The target is a rhodanese domain-containing protein from Bdellovibrionales.

Target sequence (residues unprefixed): MILTVGLFQLESLALASAPHQFFDLRLQPMALPSARVQACLDRAQVVDSHFLMQHLENFKIGVYEPIILVCEDGRLSNSAALDLANKGYEQVYVVEGGTDGLLREADDFSSSGNIM

Starting antibody Fv (heavy chain H:, light chain L:, each numbered sequentially): VH: DVQLQESGPSLVKPSQTLSLTCSVTGDLRRVRELSWIRKFPGNRLEYMGYVFYDGSTNYNPSLKSRISITRDTSKNQYYLDLNSVTTEDTATYYCANLSLSYWGQGTLVTVSA VL: DIVLTQSPATLSVTPGNSVSLSCRASQSIDNDLHWYQQKSHESPRLLIKYADMRLSGIPSRFSGSGSGTDFTLSINSVETEDFGMYFCQQYDPDSFTFGGGTKLEIK

The two are predicted to dock like this:
Amino acid sequence: MILTVGLFQLESLALASAPHQFFDLRLQPMALPSARVQACLDRAQVVDSHFLMQHLENFKIGVYEPIILVCEDGRLSNSAALDLANKGYEQVYVVEGGTDGLLREADDFSSSGNIM
Amino acid sequence: DVQLQESGPSLVKPSQTLSLTCSVTGDLRRVRELSWIRKFPGNRLEYMGYVFYDGSTNYNPSLKSRISITRDTSKNQYYLDLNSVTTEDTATYYCANLSLSYWGQGTLVTVSA
Amino acid sequence: DIVLTQSPATLSVTPGNSVSLSCRASQSIDNDLHWYQQKSHESPRLLIKYADMRLSGIPSRFSGSGSGTDFTLSINSVETEDFGMYFCQQYDPDSFTFGGGTKLEIK
């Protein structure tokens, strides 16, 4: 089962110091135009999806560890998540809509909710 | 931003070892693994090999007896050694990240007596 | 080993016209085919990954298609800045290869 996470969940995980693996699978992992979203992505490890399984094996990341995947728009991370699920990983999450989605969420917060 | 820069001699004599350095600066999180690629006269590209973040290597079988790719993570530098060169090793040498999305400028190495 | 065969070797085009560049794999590689541009005196630049995923900053006149063994890079309305070499590439942890390239030149 592939579950999704958004900006609030990513920030909540950081605040709680909850153990998880966070991988940035973007084709071009460039700096993002939102400091809030960039701070979330700064906690991710940049890994090419071709080598994600090798990374998991080399770092001995077990099938029960929570794994969060992000890419630009969600397509590549969803494909990678399905591959991991087929290999027995049980807690795989995808950032819904990728970094594009996170930027939209951050804009919504800035425009609708951050006026004090 | 990340920048890759090749350096080393531009002229090497046959039978010597070609030694190049790739220096990585900027956002080092973008480059955890390092590849070497070369371009021959006539525009043919050849993937030479890579060093993975744990120090393990993967080499093109055609080069396996002559190639060594190593790294110094404290200096953010990666090294290519190609032993026993011939004039057929004349090429422009590039370093790049594993996904080949960030490339250095390339350095021309001529092997000539 | 997987062999990538690019055709034609040279393609002459008048700016404003459209072209298609072919890359054929010796065995199925699904969508694991990537396209690079290299202009004179420059490093290769990644244009498209996974057959059809255009990278940010690449003009929309570039598009990729295909799967399995037959892949195409299309350039609609070629501009003068597009002339140069084009390479296809595949990577599987066991086999990394480039095609021989197609030179796109002014007619």

All structures and binding changes here are computed predictions, not laboratory measurements.

## Variant 1

Problem: How does the starting design respond to asparagine in place of H:Arg30, phenylalanine in place of H:Tyr50 and isoleucine in place of L:Leu55?

Solution: Predicted binding is essentially unchanged, so the start remains the running best. In CDR-H1, H:Asn30 escapes the like charge of Arg26 but loses a hydrogen bond to the Pro29 backbone, effects that may cancel. The conservative replacements keep their packing, H:Phe50 on Phe51 and L:Ile55 on Leu27 and Gln28.

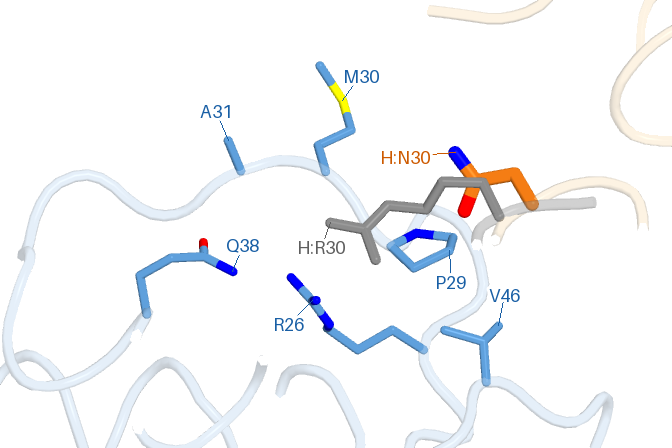
Asparagine in place of H:Arg30 near Arg26 and Pro29, with the old side chain gray, the new orange and target residues blue. Here and below, any dashes link polar atoms that lie close in one sampled model; the text follows the consensus of the predictions, so the two can differ.

## Variant 2

Problem: What follows from tyrosine in place of H:Arg30, tyrosine in place of H:Ser56 and valine in place of H:Ser101?

Solution: The modelled interaction gets stronger, making this the running best. H:Tyr30 replaces a positive charge near Arg26 with a ring lying against Pro29, Met30 and Val46, plausibly a better match for these nonpolar loop residues. H:Tyr56 and H:Val101 only graze the target, while H:Tyr102 gains a hydrogen bond to the Pro29 backbone. No mutation can be credited alone.

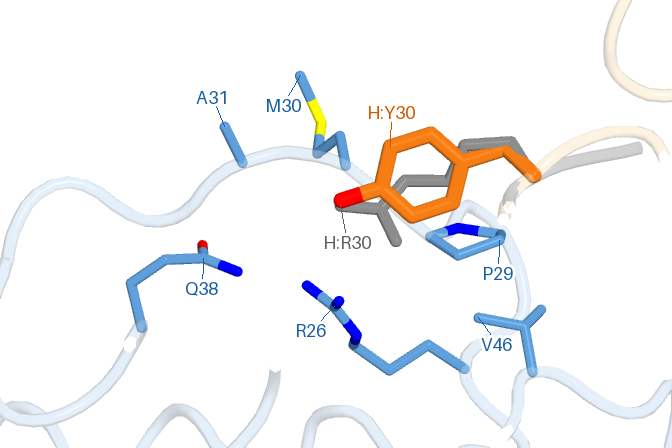
Tyrosine in place of H:Arg30, with Pro29, Met30 and Val46.

## Variant 3

Problem: Does CDR-L3 benefit from aspartate in place of L:Pro93 and isoleucine in place of L:Phe96?

Solution: The pair is predicted to weaken binding and is dropped. L:Phe96 rests against Phe51, a contact the smaller isoleucine does not keep, and L:Asp93 merely brushes His50. The missing aromatic pairing may matter, though H:Tyr102 also loses its backbone bond.

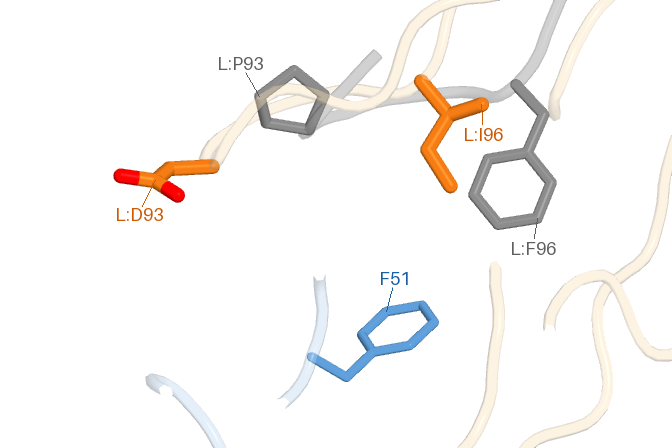
Isoleucine in place of L:Phe96 and aspartate in place of L:Pro93, with Phe51.

## Variant 4

Problem: What happens with glutamate in place of H:Tyr53 and leucine in place of L:Ser56?

Solution: The variant performs about equally in silico, and the running best stands. In CDR-H2, H:Glu53 gives up tyrosine's hydrogen bond and packing with His55, but bonds to Gln45 and still touches Phe59. L:Leu56 adds packing on Met30 and a backbone bond to Gln28. Gains seem to offset losses.

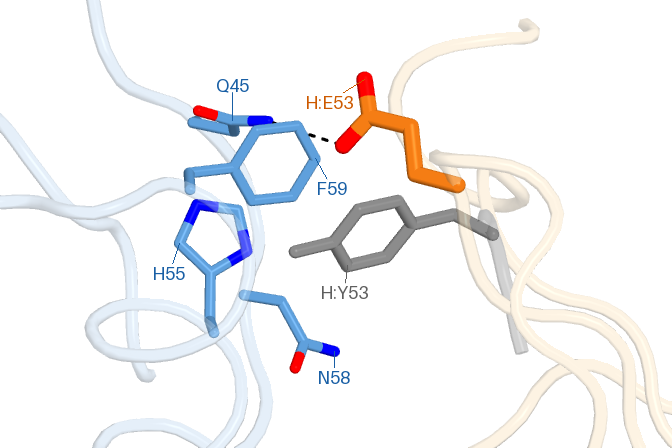
Glutamate in place of H:Tyr53, with Gln45, His55 and Phe59.

## Variant 5

Problem: Consider arginine in place of H:Tyr30, aspartate in place of H:Glu33 and aspartate in place of H:Tyr56. How does the complex fare?

Solution: These mutations are predicted to destabilize it and are discarded. H:Arg30 recovers its bond to the Pro29 backbone but loses the ring's packing on Pro29 and Val46, and H:Tyr102 loses its own bond to Pro29. That may outweigh the new hydrogen bond from H:Asp56 to Asn58. Position H:33 makes no lasting contact either way.

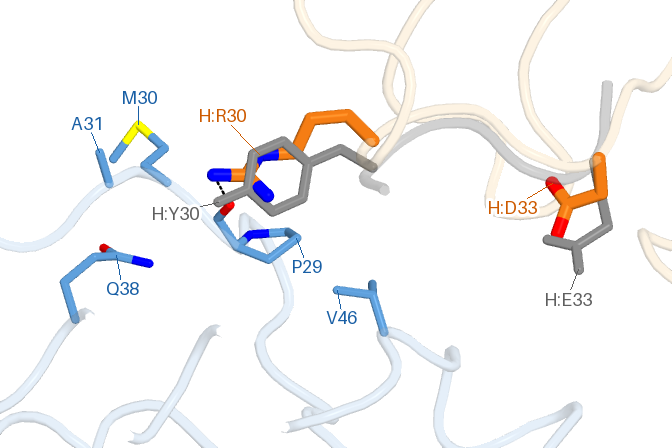
Arginine in place of H:Tyr30 and aspartate in place of H:Glu33, with Pro29, Met30 and Val46.

## Variant 6

Problem: What is the effect of glycine in place of H:Asp54 and leucine in place of H:Tyr102?

Solution: The modelled interaction gets much weaker, so neither is kept. Glycine has no side chain to bond with Asn58, and leucine in CDR-H3 lacks a hydroxyl for the Pro29 backbone. The salt bridge between H:Arg29 and Asp42 also disappears, as does H:Tyr30's packing on Pro29 and Met30, suggesting a wider shift.

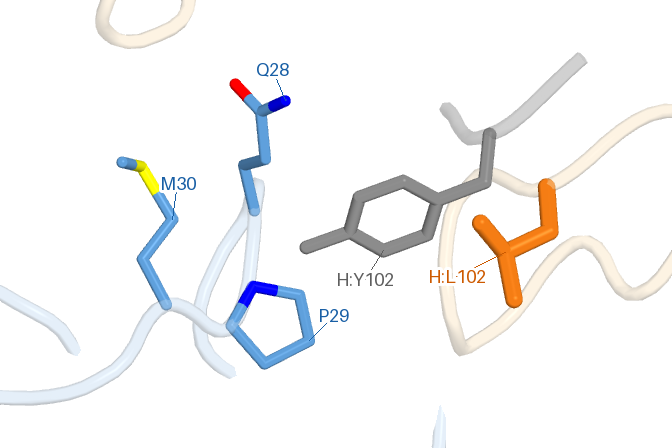
Leucine in place of H:Tyr102, with Gln28, Pro29 and Met30.

## Variant 7

Problem: How do arginine in place of H:Tyr30, leucine in place of H:Asp54 and tyrosine in place of H:Ser99 act together?

Solution: They underperform badly in silico and are set aside. No reliable bound arrangement emerges, so only the old contacts offer clues. The mutations remove the ring on Pro29, Met30 and Val46, withdraw Asn58's polar partner, and add bulk where a small CDR-H3 serine meets Asp48.

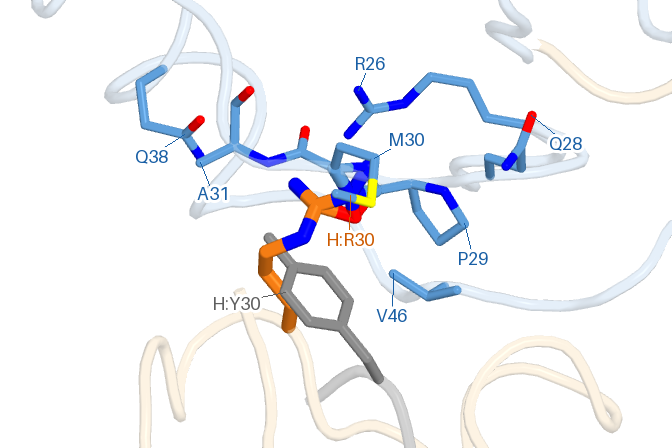
Arginine in place of H:Tyr30, with Arg26, Pro29 and Val46.

## Variant 8

Problem: What comes of threonine in place of H:Asp54, tryptophan in place of H:Tyr102 and histidine in place of L:Tyr50?

Solution: The variant is inferior by the score and goes no further. H:Thr54, though polar, does not keep the Asn58 bond. H:Trp102 leans on Pro29 without bonding to its backbone. In CDR-L2, the smaller, more polar L:His50 only skims Leu27 and Leu76, where tyrosine packs. Any of these losses could contribute.

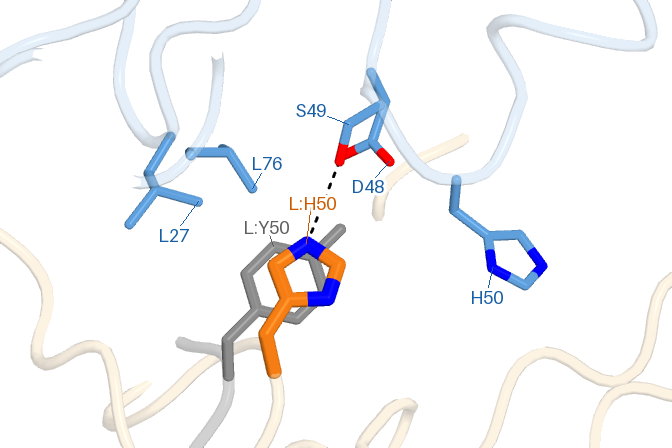
Histidine in place of L:Tyr50, with Leu27, Ser49 and Leu76.

## Variant 9

Problem: Do proline in place of H:Arg32 and proline in place of L:Ser95 alter predicted binding?

Solution: It stays about level, and the running best is retained. H:Pro32 trades arginine's packing on Gln45 for a faint touch on Val46, while L:95 has no stable target contact before or after. The Gln45 packing appears dispensable.

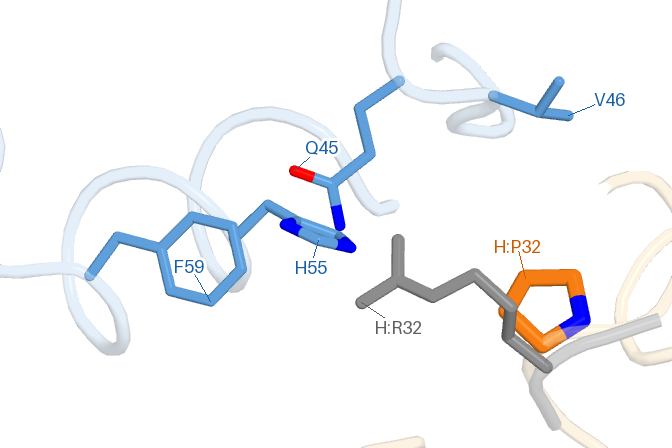
Proline in place of H:Arg32, with Gln45 and Val46.

## Variant 10

Problem: What do tyrosine in place of L:Asp52 and leucine in place of L:Tyr91 do?

Solution: They are predicted to weaken binding sharply and are rejected. Neutral tyrosine cannot reproduce the CDR-L2 salt bridge from L:Asp52 to Arg75, and leucine loses the CDR-L3 ring's contact with His50. H:Tyr53 also parts from His55, so the disturbance seems to reach both chains.

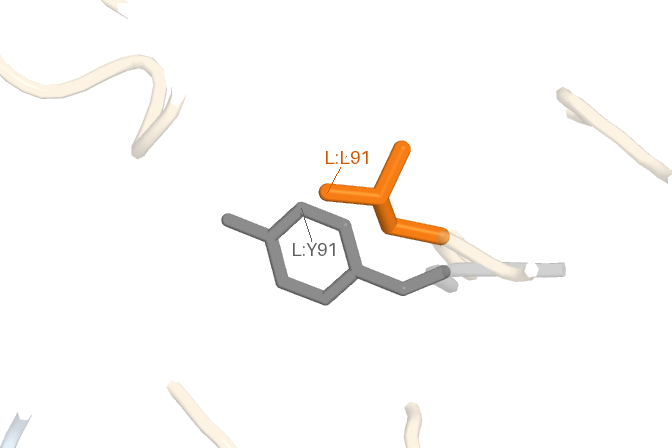
Leucine in place of L:Tyr91, with the old binder overlaid on the new pose and no target residue near enough to draw.

## Variant 11

Problem: How does the design fare with serine in place of H:Arg32, methionine in place of H:Phe52 and serine in place of L:Tyr50?

Solution: It is far inferior by the score, leaving the running best untouched. H:Met52 keeps the Gln54 contact but not the one with Phe51, and L:Ser50 is too short to cover Leu27 and Leu76. H:Ser32 loses Gln45, which variant 9 tolerates, so the missing rings are likelier causes.

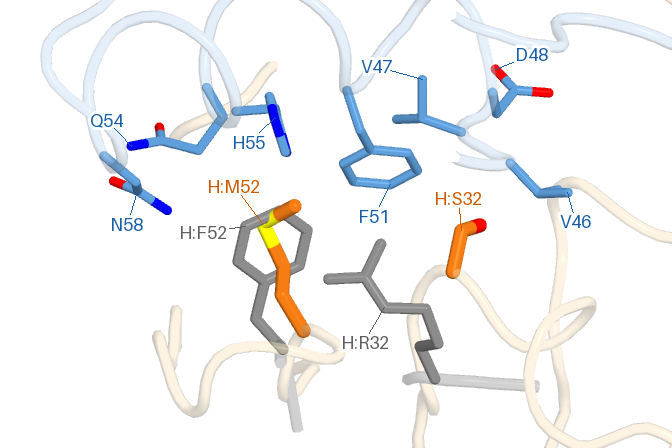
Methionine in place of H:Phe52 and serine in place of H:Arg32, with Val46, Phe51 and Gln54.

## Variant 12

Problem: What results from leucine in place of H:Tyr53 and arginine in place of H:Ser99?

Solution: The modelled interaction gets weaker, and both are dropped. H:Arg99 gains a salt bridge to Asp48 and a bond to the Arg26 backbone, but H:Leu53 loses His55 and H:Phe52 leaves Phe51. Variant 4 tolerates similar losses, so the contacts do not fully explain this result; arginine's bulk may carry a cost.

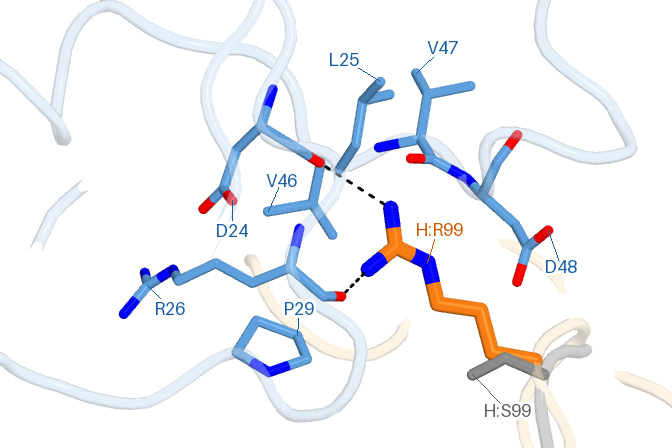
Arginine in place of H:Ser99, with Arg26 and Asp48.

## Variant 13

Problem: Take proline in place of H:Leu98 and alanine in place of L:Leu55. What is the outcome?

Solution: The pair underperforms in silico and is not adopted. H:Pro98 still meets Phe51, though proline may reshape CDR-H3. Unlike the isoleucine of variant 1, L:Ala55 no longer reaches Leu27. L:Met53 also loses Leu27, and the framework residue L:Lys49 switches its salt bridge from Asp48 to Glu72, hinting at a displaced light chain.

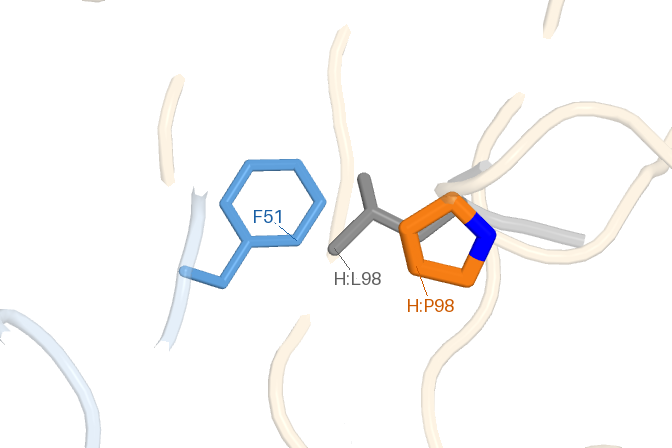
Proline in place of H:Leu98, with Phe51.

## Variant 14

Problem: What changes with tryptophan in place of H:Tyr30, tyrosine in place of H:Ser99 and glutamine in place of L:Asp52?

Solution: The combination is predicted to destabilize the complex severely and is abandoned. The binder finds no dependable placement, so new contacts are unknown. Glutamine removes the charge facing Arg75, and the larger rings might crowd Pro29 and Asp48. Variant 7, similarly unplaced, shares H:Tyr99, which makes it a suspect without isolating it.

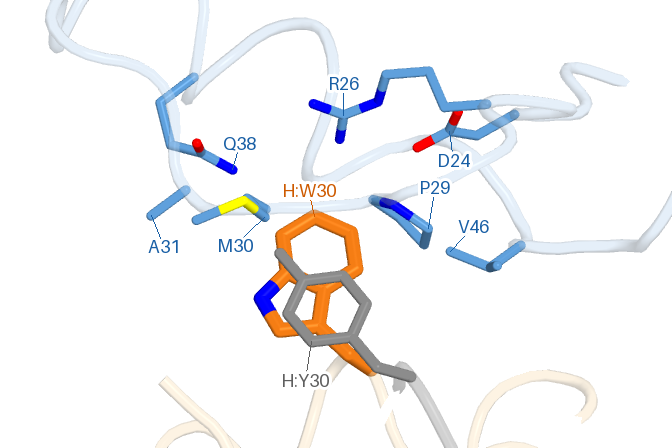
Tryptophan in place of H:Tyr30, with Pro29, Met30 and Val46.

## Variant 15

Problem: How do tyrosine in place of H:Val101 and serine in place of L:Tyr91 affect the complex?

Solution: Predicted binding is much weaker, so the running best holds. Again the model cannot place the binder with confidence. Serine removes the ring beside His50, as leucine does in variant 10, while tyrosine may be too large where valine just reaches Leu27 and Gln28.

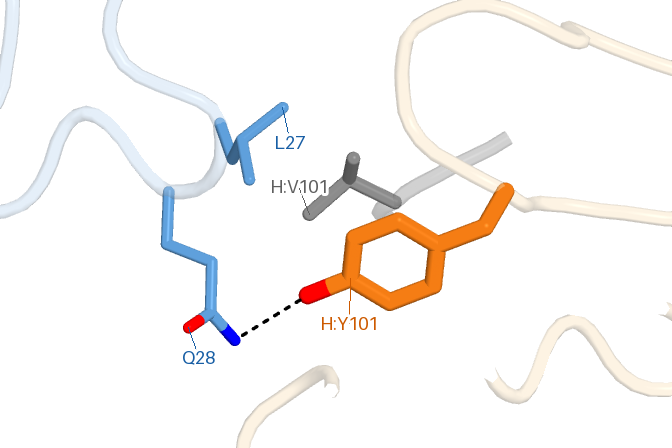
Tyrosine in place of H:Val101, with Leu27 and Gln28.

## Variant 16

Problem: What is the effect of proline in place of H:Arg32 and glutamate in place of H:Tyr56?

Solution: The variant is superior by the score and becomes the running best. H:Pro32 again exchanges Gln45 for a light touch on Val46, and H:Glu56 grazes Gln54 just as tyrosine does, so the contacts leave the gain unexplained. The unchanged result with H:Pro32 in variant 9 points tentatively toward glutamate or the combination.

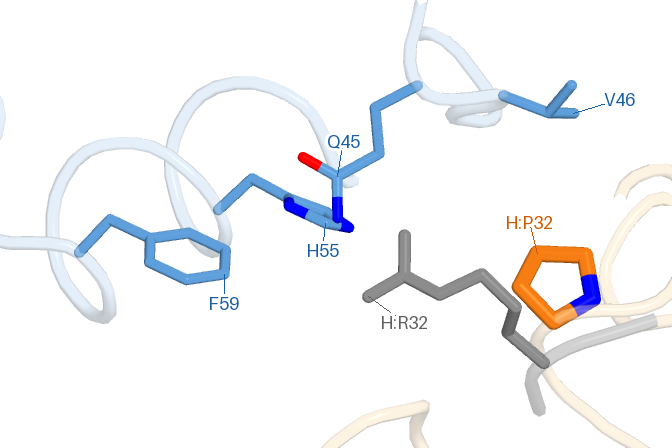
Proline in place of H:Arg32, with Gln45 and Val46.

## Variant 17

Problem: How does CDR-H1 respond to lysine in place of H:Arg29 and aspartate in place of H:Glu33?

Solution: The mutations are predicted to strengthen binding, giving a new running best. H:Lys29 preserves the salt bridge to Asp42 and adds a hydrogen bond to the Leu41 backbone in the same helix. H:Asp33 has no stable contact, but H:Tyr30 gains Ala31 and a bond to Gln38, and H:Pro32 settles on Val46. Together the mutations may seat the loop more closely.

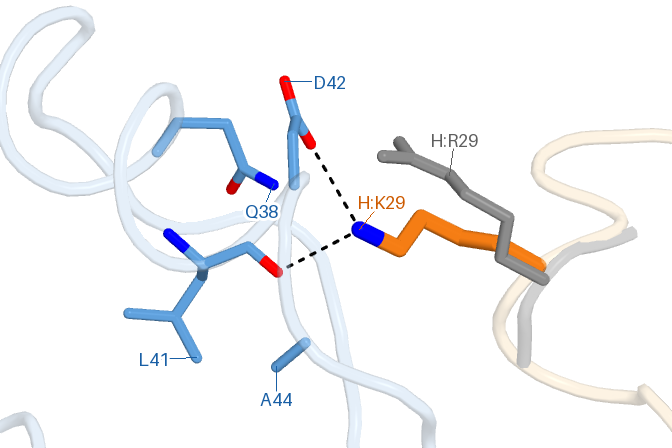
Lysine in place of H:Arg29, with Leu41 and Asp42.

## Variant 18

Problem: What follows from asparagine in place of L:Asp52 and isoleucine in place of L:Pro93?

Solution: The modelled interaction gets far weaker, and neither is carried forward. Asparagine resembles aspartate in shape but lacks its charge, and the Arg75 salt bridge vanishes. L:Ile93 gains packing on Phe51, yet H:Phe52 and H:Tyr53 slip off Val47. Every variant replacing L:Asp52 fares far worse, suggesting the charge matters, although each carries other mutations.

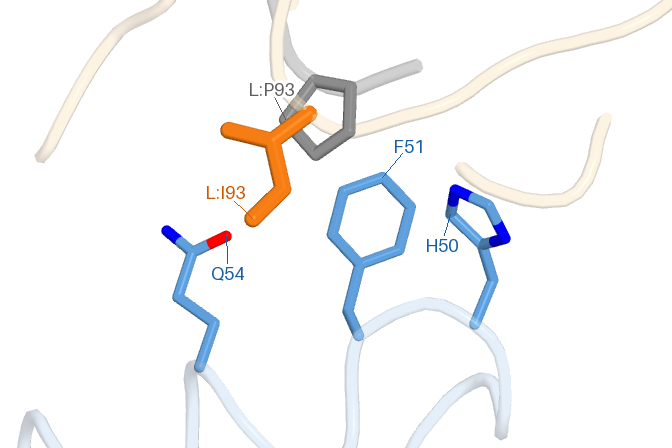
Isoleucine in place of L:Pro93, with His50, Phe51 and Gln54.

## The overall best design

Variant 17 is the overall best, greatly outperforming the start in silico with a confidently modelled interface. It carries H:Lys29, H:Tyr30, H:Pro32, H:Asp33, H:Glu56 and H:Val101, with the light chain unchanged.

Final sequences: VH: DVQLQESGPSLVKPSQTLSLTCSVTGDLKYVPDLSWIRKFPGNRLEYMGYVFYDGETNYNPSLKSRISITRDTSKNQYYLDLNSVTTEDTATYYCANLSLVYWGQGTLVTVSA VL: DIVLTQSPATLSVTPGNSVSLSCRASQSIDNDLHWYQQKSHESPRLLIKYADMRLSGIPSRFSGSGSGTDFTLSINSVETEDFGMYFCQQYDPDSFTFGGGTKLEIK

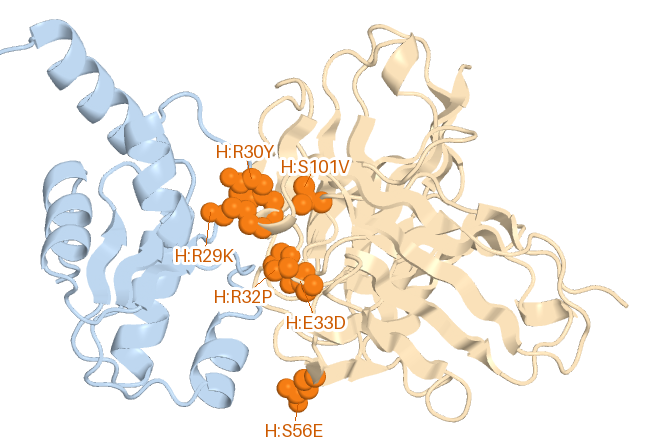
The final complex, with the target pale blue, the binder pale orange and side chains differing from the start as orange spheres.

## What this target wants from a binder

The predictions favor aromatic rings on the target's exposed loops: H:Tyr30 on Pro29, Met30 and Val46; H:Phe52 and L:Phe96 on Phe51; L:Tyr91 on His50; and L:Tyr50 on Leu27 and the helical Leu76. A branched nonpolar residue at L:55 also suits Leu27.

Around that packing, they favor complementary charges, with H:Lys29 facing Asp42, L:Lys49 facing Asp48 and L:Asp52 facing Arg75. H:Asp54 and H:Glu56 supply hydrogen bonds to Asn58 in the final model, and H:Tyr102 supplies one to the Pro29 backbone.

They disfavor bulk at H:99, arginine at H:30, neutralizing L:Asp52, replacing H:Asp54 or H:Tyr102, and shrinking the light-chain rings. Because every variant combines mutations, these preferences remain inferences.